Recognition of the pyocin activator protein PrtN by an antibody Fv

The binder covers a surface of helices and loops on PrtN, a pyocin activator protein from Moraxellaceae. A helix bearing lysine and arginine runs through the site, flanked by loops that mix nonpolar and polar side chains, with another helix at the edge. All structures and binding changes described here are computed by a predictive model rather than measured.

Target sequence: MNSLNSEFTLYSMLTMRYQAPVVQLEIILKDYFPHMNKQSANKRASRQDLPFPVFKSDNSQKSPYLVDLKEFSIYLYKQSQISAKDWRSLHE

Starting Fv: VH: QVQLVQSGAEVKKPGASVKVSCKGSGYIFTAKPIHWVRQAPGQRLEWIGEINPEMNHAKYNQKFKGRVTLTVDISASTAYMELSSLRSEDTAVYYCARANSDDPLTKFDIWGQGTLVTVSS VL: DVVMTQSPLSLPVTPGEPASISCRSSQSLRFDDDTYLLNWYLQKPGQSPQLLIYGASNRASGVPDRFSGSGSGTDFTLKISRVEAEDVGVYYCMQDVKSPDTFGQGTKVEIK

Predicted complex (target, then binder):
């Protein structure tokens, strides 16, 4: 399967789930990284230290960080491919 | 008793690779990122990168981009740093250090003992 | 990268005297409200670094109260109220506000 088609399918499903192309980082963290401390996550966001890019809609320090679901789908797809390779290595 | 224990000293020729291990004990290994920092003789400390097993993510100082690979073996509670295409400038003591993912203010609260890597022809 | 500049680079002291080390950053280390992401480390001779001060002013666990940190914005200070022989080594400041983490040049504290 073409990786661009798979990434687009994942992006489309994410946008249907969240009913938006952009979602607050806090919501993504709750769904995908539930063990991450919010203060630590905000520090990582402020340094662009997360494995996917984040941004703010304005320059206010209190504005929430936002996640472009296209960028997040690229990250998720990469993770799934790494895990699939590891799984195949152990079962072949 | 929280510890980070590193592999022993290495002597390498230019162009070779080195892989340094860092075994954590006394805490939940996957709960804390591991960072790598080096110190060339008489030089300041220099951050190399971090590996965060919770997010399955490694991040690198751009100075080392393409030459360094950080990995973890969760079952062995061990982090690894591999540095390739070694140069004499890479002669340094390499440290692993723990970050505290629960407290954003503290960083490198526990350090390994250091691993001397000597690159000479 | 955020440039960290320490002064002095060499600090000979007599035991019992106070010592003061300055650290300046090329940009603000403010994270949130009045929180500054500035840490101090001590590397004793032949040892790995150890954390002394975090968040500019908080002593790490087990660090004697003769060590104190202060400062804000771009200017920070580590003070040792009475230097002891065991305090010799190289002191580093580090910023944690922007990747990559960067350290100062170090201040070598040694006994006269």
């Amino acid at each position: 399967m073409n990786s661009l088609n798979s990434e687009f399918t994942l992006y489309s499903m994410l946008t249907m789930r969240y009913q938006a192309p952009v979602v607050q980082l806090e919501i993504i963290l709750k769904d995908y990284f539930p063990h991450m401390n919010k203060q630590s996550a905000n520090k990582r966001a402020s340094r662009q230290d997360l494995p996917f890019p984040v941004f703010k809609s304005d320059n206010s320090q209190k504005s929430p960080y936002l996640v472009d679901l296209k960028e997040f789908s690229i990250y998720l797809y990469k993770q799934s491919q790494i895990s699939a390779k590891d799984w195949r290595s152990l079962h072949e | 008793q929280v510890q980070l224990v590193q592999s022993g000293a290495e002597v390498k020729k230019p162009g070779a690779s080195v892989k340094v291990s860092c075994k954590g004990s006394g805490y939940i290994f996957t709960a804390k990122p591991i960072h790598w920092v080096r110190q060339a003789p008489g030089q300041r400390l220099e951050w190399i990168g971090e590996i965060n097993p919770e997010m399955n993510h490694a991040k690198y100082n751009q100075k080392f981009k393409g030459r360094v690979t950080l990995t973890v073996d969760i079952s062995a509670s061990t982090a690894y740093m591999e540095l390739s295409s070694l140069r004499s400038e890479d002669t340094a003591v390499y440290y692993c250090a723990r970050a505290n993912s629960d407290d954003p203010l503290t960083k490198f609260d526990i350090w390994g003992q250091g691993t001397l890597v000597t690159v000479s022809s | 990268d955020v440039v960290m500049t320490q002064s002095p680079l060499s600090l000979p002291v007599t035991p019992g005297e106070p010592a003061s080390i300055s650290c300046r950053s090329s940009q603000s280390l403010r994270f949130d409200d009045d929180t500054y992401l500035l840490n101090w480390y001590l590397q004793k001779p032949g040892q790995s670094p150890q954390l002394l001060i975090y968040g500019a002013s908080n002593r790490a666990s087990g660090v004697p109260d003769r060590f104190s940190g202060s400062g804000s914005g771009t200017d920070f200070t580590l003070k040792i109220s009475r230097v002891e022989a065991e305090d010799v080594g190289v002191y580093y400041c580090m910023q944690d506000v922007k990747s990559p983490d960067t350290f100062g040049q170090g201040t070598k504290v040694e006994i006269k």

Binder residues are marked HC (heavy chain) or LC (light chain) and numbered sequentially along each chain, without an antibody numbering scheme. Unmarked residues belong to the target. At the start, HC Met55 lies against Phe33, Met36, Leu50 and Pro51, while acidic groups from both chains pair with Lys43, Arg44 and Arg47. Each mutant is made from and compared with the current lead, initially the starting Fv.

HC D102W replaces a CDR-H3 aspartate that only grazes Asn37. Swapping in tryptophan is predicted to leave a weaker binder. The mutant cannot be placed reliably on the target, so no contacts explain the loss.

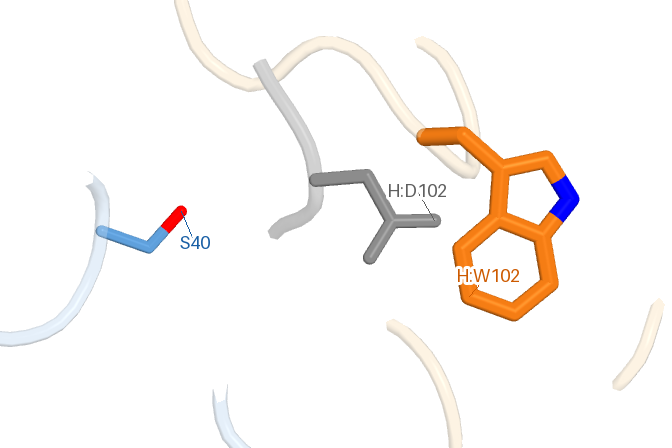
HC D102W laid onto the earlier pose near target Ser40, with the old side chain gray, the new one orange and target residues blue. Each close-up shows one of several predicted models, with close polar atoms joined by dashes; the text goes by what most predictions agree on, which may be fewer bonds.

HC N52Q lengthens a CDR-H2 asparagine that scarcely reaches Arg44. Were the binder to take it on, the expected result would be little change in binding. Glutamine rests against Arg44 and hydrogen-bonds to it and to the Asp49 backbone, but these bonds may only repay the cost of shedding water.

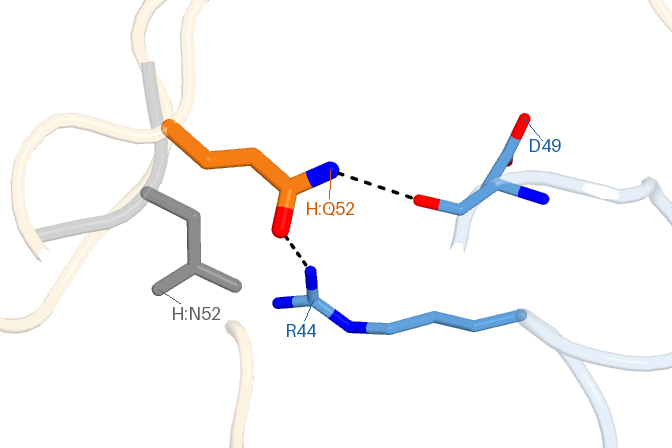
HC N52Q with target Arg44 and Asp49.

HC H57F exchanges a CDR-H2 histidine that rests on Pro51. In the prediction it makes for a better binder, and the mutant becomes the current lead. Phenylalanine covers Asp49 and Leu50 as well as Pro51, and its larger, nonpolar ring probably fits this loop more fully.

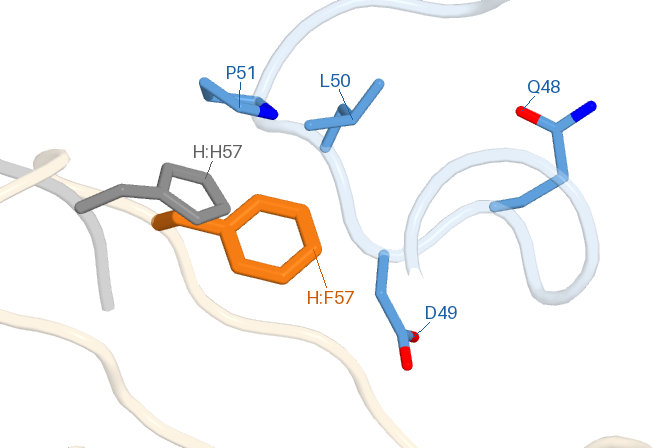
HC H57F with target Gln48, Asp49, Leu50 and Pro51.

HC N56S shortens a CDR-H2 residue hydrogen-bonded to Gln79. Given this change, the mutant is expected to roughly equal the current lead. Serine keeps the bond, which suggests that either small polar side chain serves.

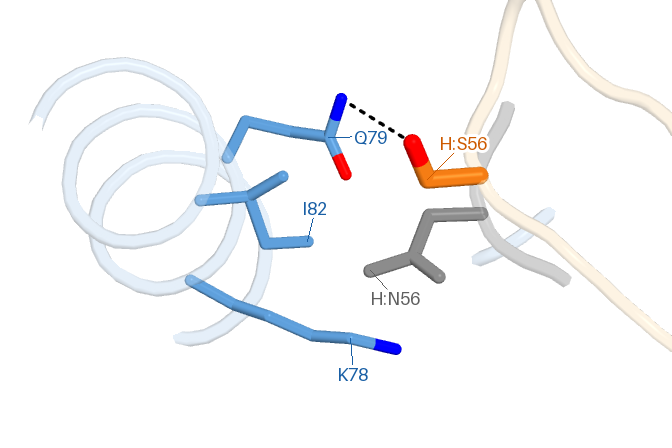
HC N56S with target Lys78, Gln79 and Ile82.

LC S99E puts an acid in CDR-L3, where serine brushes Arg47. Swapping it in is predicted to weaken binding. The glutamate lies close to Asp49, and HC Lys59 loses a hydrogen bond to the Arg47 backbone. Repulsion between the carboxylates is a likely cause.

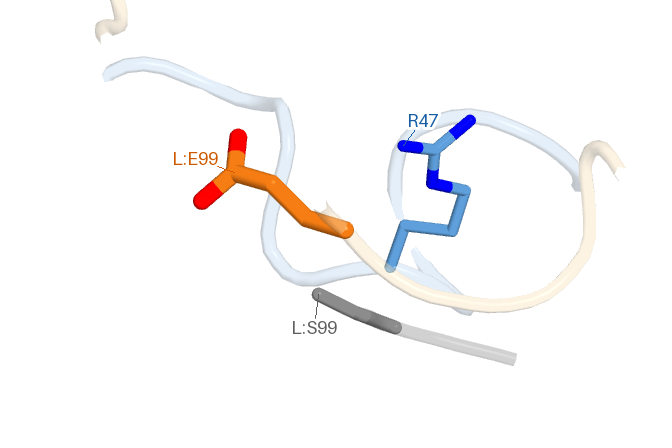
LC S99E with target Arg47.

HC N52I puts a branched hydrocarbon in place of the asparagine that scarcely meets Arg44. The computed result is an improvement in binding, and the change is carried forward. Isoleucine packs against Arg44, while HC Ala31 gains contact with His35 and HC Glu54 with Phe33 and the His35 backbone. Some packing at Ser40 and Asn42 is lost. Since glutamine also reaches Arg44 without benefit, the gain may come from nonpolar shape and the accompanying shift toward the His35 loop.

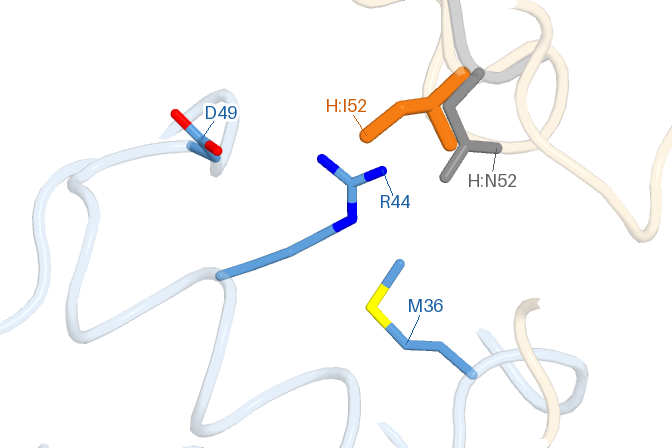
HC N52I with target Met36, Arg44 and Asp49, the old binder laid onto the new pose.

LC K98E reverses the charge of a CDR-L3 lysine in marginal contact with Arg47. As modelled, it makes for an essentially unchanged binder. Glutamate is just as marginal and forms no salt bridge, so charge here seems to matter little.

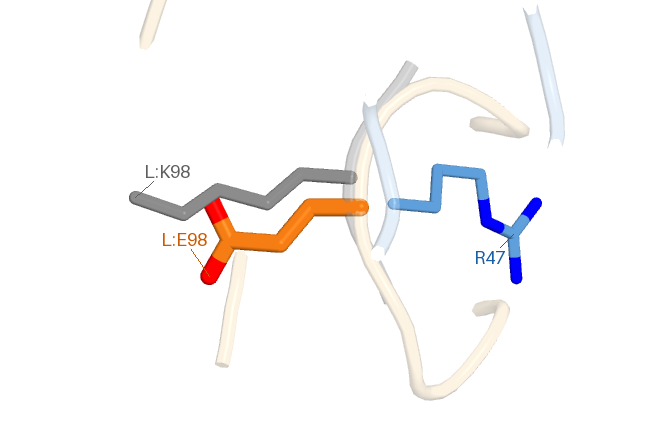
LC K98E with target Arg47.

HC F57L removes the ring that covers Asp49, Leu50 and Pro51. Given leucine, the mutant is expected to fall short of the current lead. The side chain retains only Pro51, and HC Ala31 parts from His35. Nonpolar character alone appears insufficient at this position.

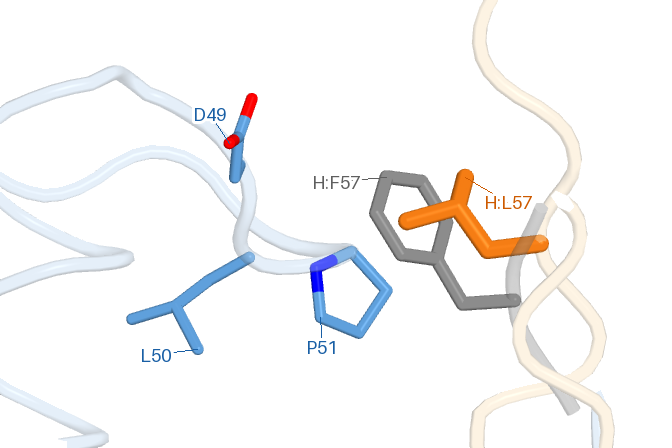
HC F57L with target Asp49, Leu50 and Pro51.

HC P104Q replaces a CDR-H3 proline that lies against Gln39 and Lys43 and bonds to the latter through its backbone. Swapping in glutamine is predicted to leave an about equally good binder. These contacts all persist, suggesting that they do not need the proline ring.

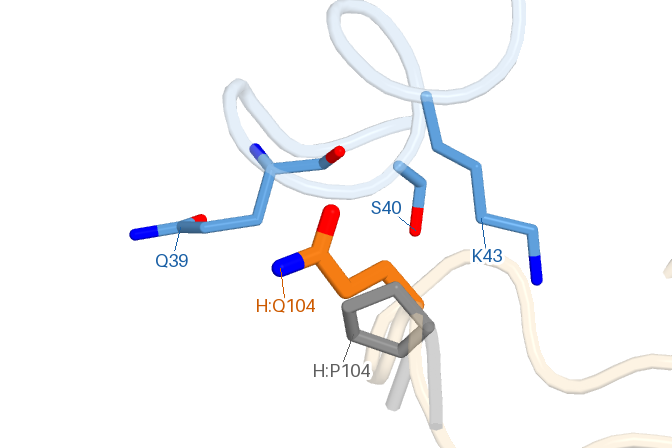
HC P104Q with target Gln39, Ser40 and Lys43.

HC S101G strips the side chain from a CDR-H3 serine whose backbone hydrogen-bonds to Ser40. Were the binder to adopt it, predicted binding would stay much the same. The glycine backbone bonds to Asn37 as well as Ser40, and the hydroxyl appears dispensable.

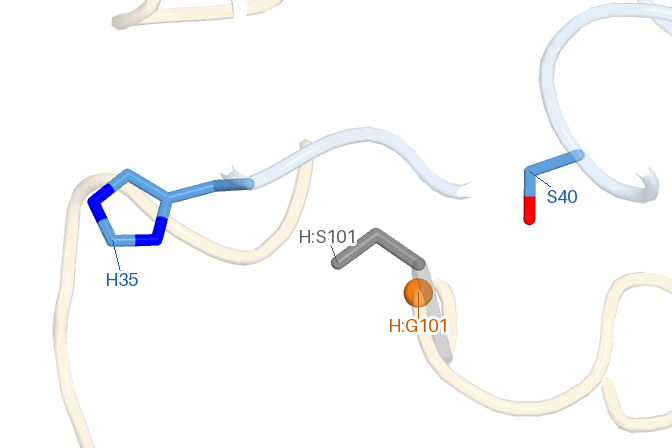
HC S101G with target His35 and Ser40.

HC F57Y adds a hydroxyl to the ring lying over Asp49, Leu50 and Pro51. It makes for a binder of about the same computed strength. Tyrosine gives up Asp49 but still spans Leu50 and Pro51, which may be the more important part of the contact.

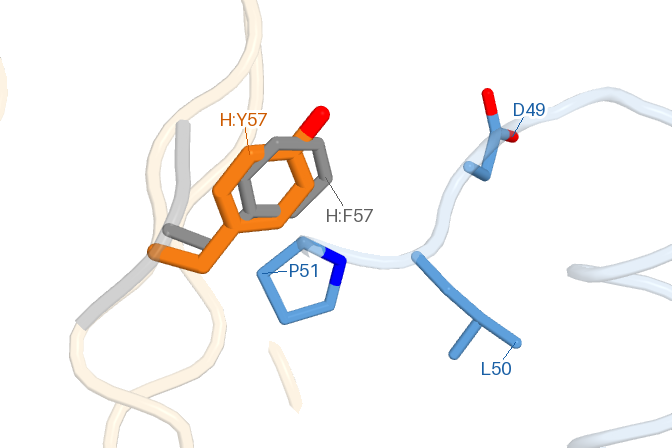
HC F57Y with target Asp49, Leu50 and Pro51.

LC D96N neutralizes a CDR-L3 aspartate that forms salt bridges with Lys43 and Arg47. Given the amide, the mutant is expected to roughly match the current lead. The bridges go, but asparagine hydrogen-bonds to both residues, HC Thr106 bonds to Lys43, and HC Lys107 no longer sits close to these positive charges. New bonds and reduced repulsion plausibly offset the loss.

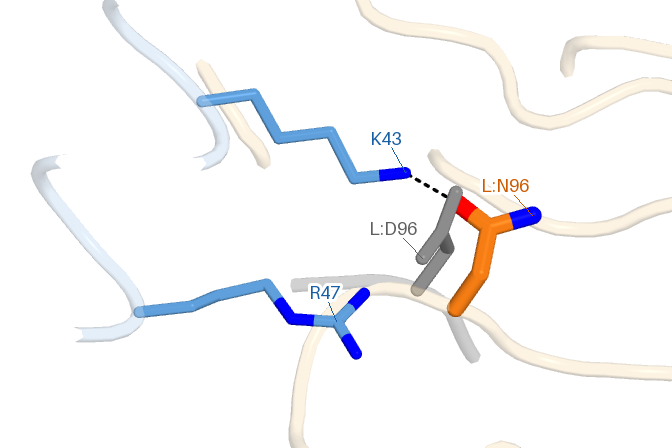
LC D96N with target Lys43 and Arg47.

HC P104A substitutes a small side chain for the proline against Gln39 and Lys43. Swapping in alanine leaves predicted binding about as it was. Packing on Lys43 is lost, but the Gln39 contact and backbone hydrogen bond remain, and LC Phe31 regains Asn42. The main chain may matter more here than the side chain.

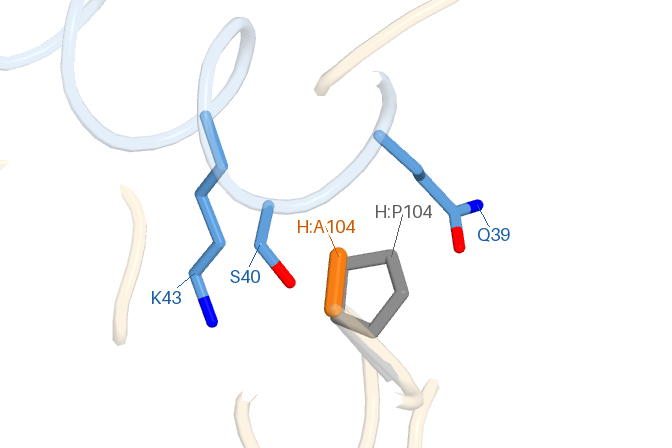
HC P104A with target Gln39, Ser40 and Lys43.

HC S101T adds a methyl group to the serine whose backbone bonds to Ser40. Were it adopted, no appreciable change in binding would be expected. The backbone bond moves to Asn37, and the HC Thr106 backbone bonds to Lys43. CDR-H3 seems able to trade such bonds at little cost.

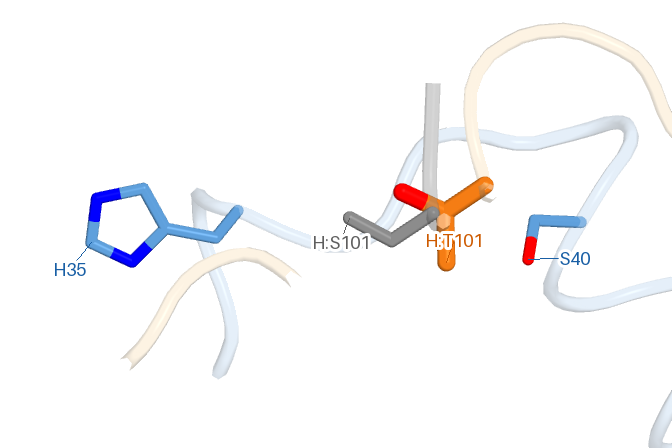
HC S101T with target His35 and Ser40.

HC F57V sets a short, branched side chain where the ring covers Asp49, Leu50 and Pro51. In the model it makes for a worse binder. Valine reaches only Pro51, and HC Asp102 loses its backbone bond to Asn37. As with leucine, reduced coverage of the loop is the likely reason.

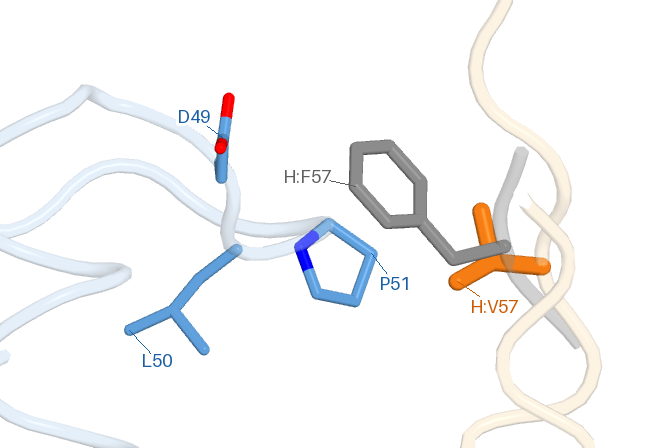
HC F57V with target Asp49, Leu50 and Pro51.

HC T30I replaces a CDR-H1 threonine that only skims His35. Given isoleucine, the mutant is expected to surpass the current lead by a wide margin, and it takes over that role. Isoleucine lies against His35, probably offering the imidazole ring more nonpolar surface, although this contact alone hardly explains the size of the gain.

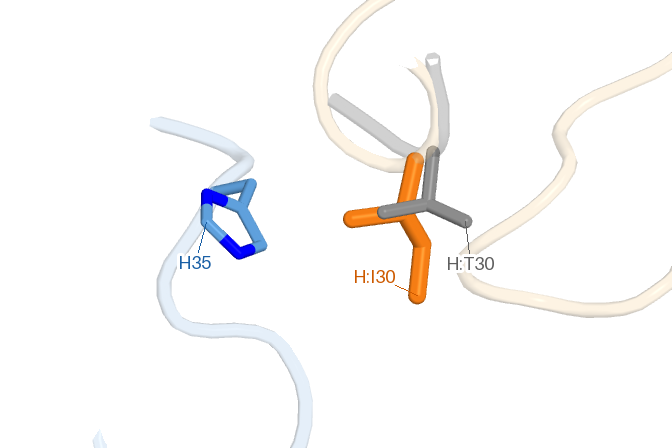
HC T30I with target His35.

HC E54D shortens a CDR-H2 glutamate that rests on Phe33 and His35 and hydrogen-bonds to the His35 backbone. Swapping in aspartate is predicted to leave a far weaker binder. It still touches and bonds to His35, but loses Phe33 and the backbone bond. HC Ala31 also leaves His35, and HC Ile52 loses a contact with Met36. With charge conserved, reach is probably what matters.

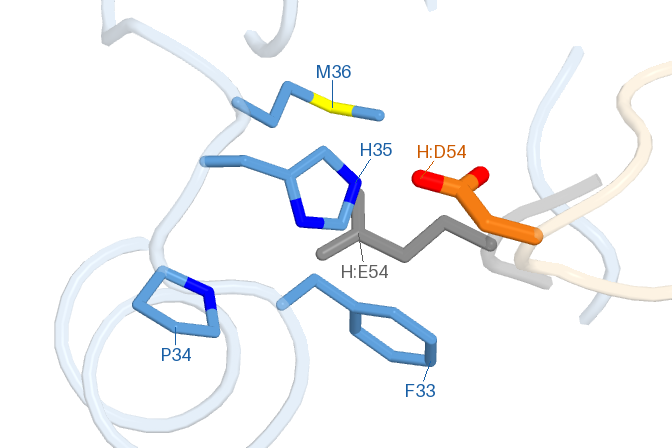
HC E54D with target Phe33, Pro34, His35 and Met36.

The best design of the series carries HC T30I, HC N52I and HC H57F. It is predicted to bind far better than the starting Fv, and its interface is modelled with confidence.

Final Fv: VH: QVQLVQSGAEVKKPGASVKVSCKGSGYIFIAKPIHWVRQAPGQRLEWIGEIIPEMNFAKYNQKFKGRVTLTVDISASTAYMELSSLRSEDTAVYYCARANSDDPLTKFDIWGQGTLVTVSS VL: DVVMTQSPLSLPVTPGEPASISCRSSQSLRFDDDTYLLNWYLQKPGQSPQLLIYGASNRASGVPDRFSGSGSGTDFTLKISRVEAEDVGVYYCMQDVKSPDTFGQGTKVEIK

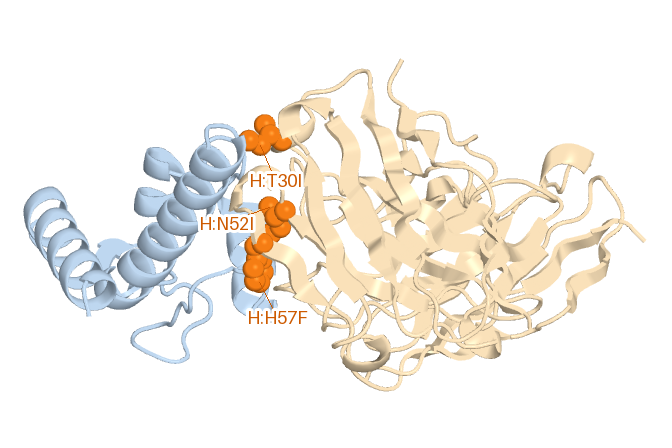
The whole final complex, with the target pale blue, the binder pale orange and the side chains that differ from the start as orange spheres.

The predictions favor close heavy-chain packing on and beside the loops flanking the target's basic helix. That means a nonpolar isoleucine at HC 30 against His35, another at HC 52 against Met36 and Arg44, and phenylalanine or tyrosine at HC 57 across Leu50 and Pro51. At HC 54 they favor glutamate, long enough to reach Phe33 and the His35 backbone. The nonpolar contacts of HC Met55 and the salt bridges of HC Glu50, HC Lys59 and LC Asp101 persist, although no mutant tests them.

The changes tried at HC 56, HC 101, HC 104, LC 96 and LC 98 are tolerated, and extra hydrogen bonds do not by themselves improve predicted binding. The predictions argue against smaller aliphatic side chains at HC 57, a shorter acid at HC 54, tryptophan at HC 102, and a negative charge at LC 99, close to the target's Asp49.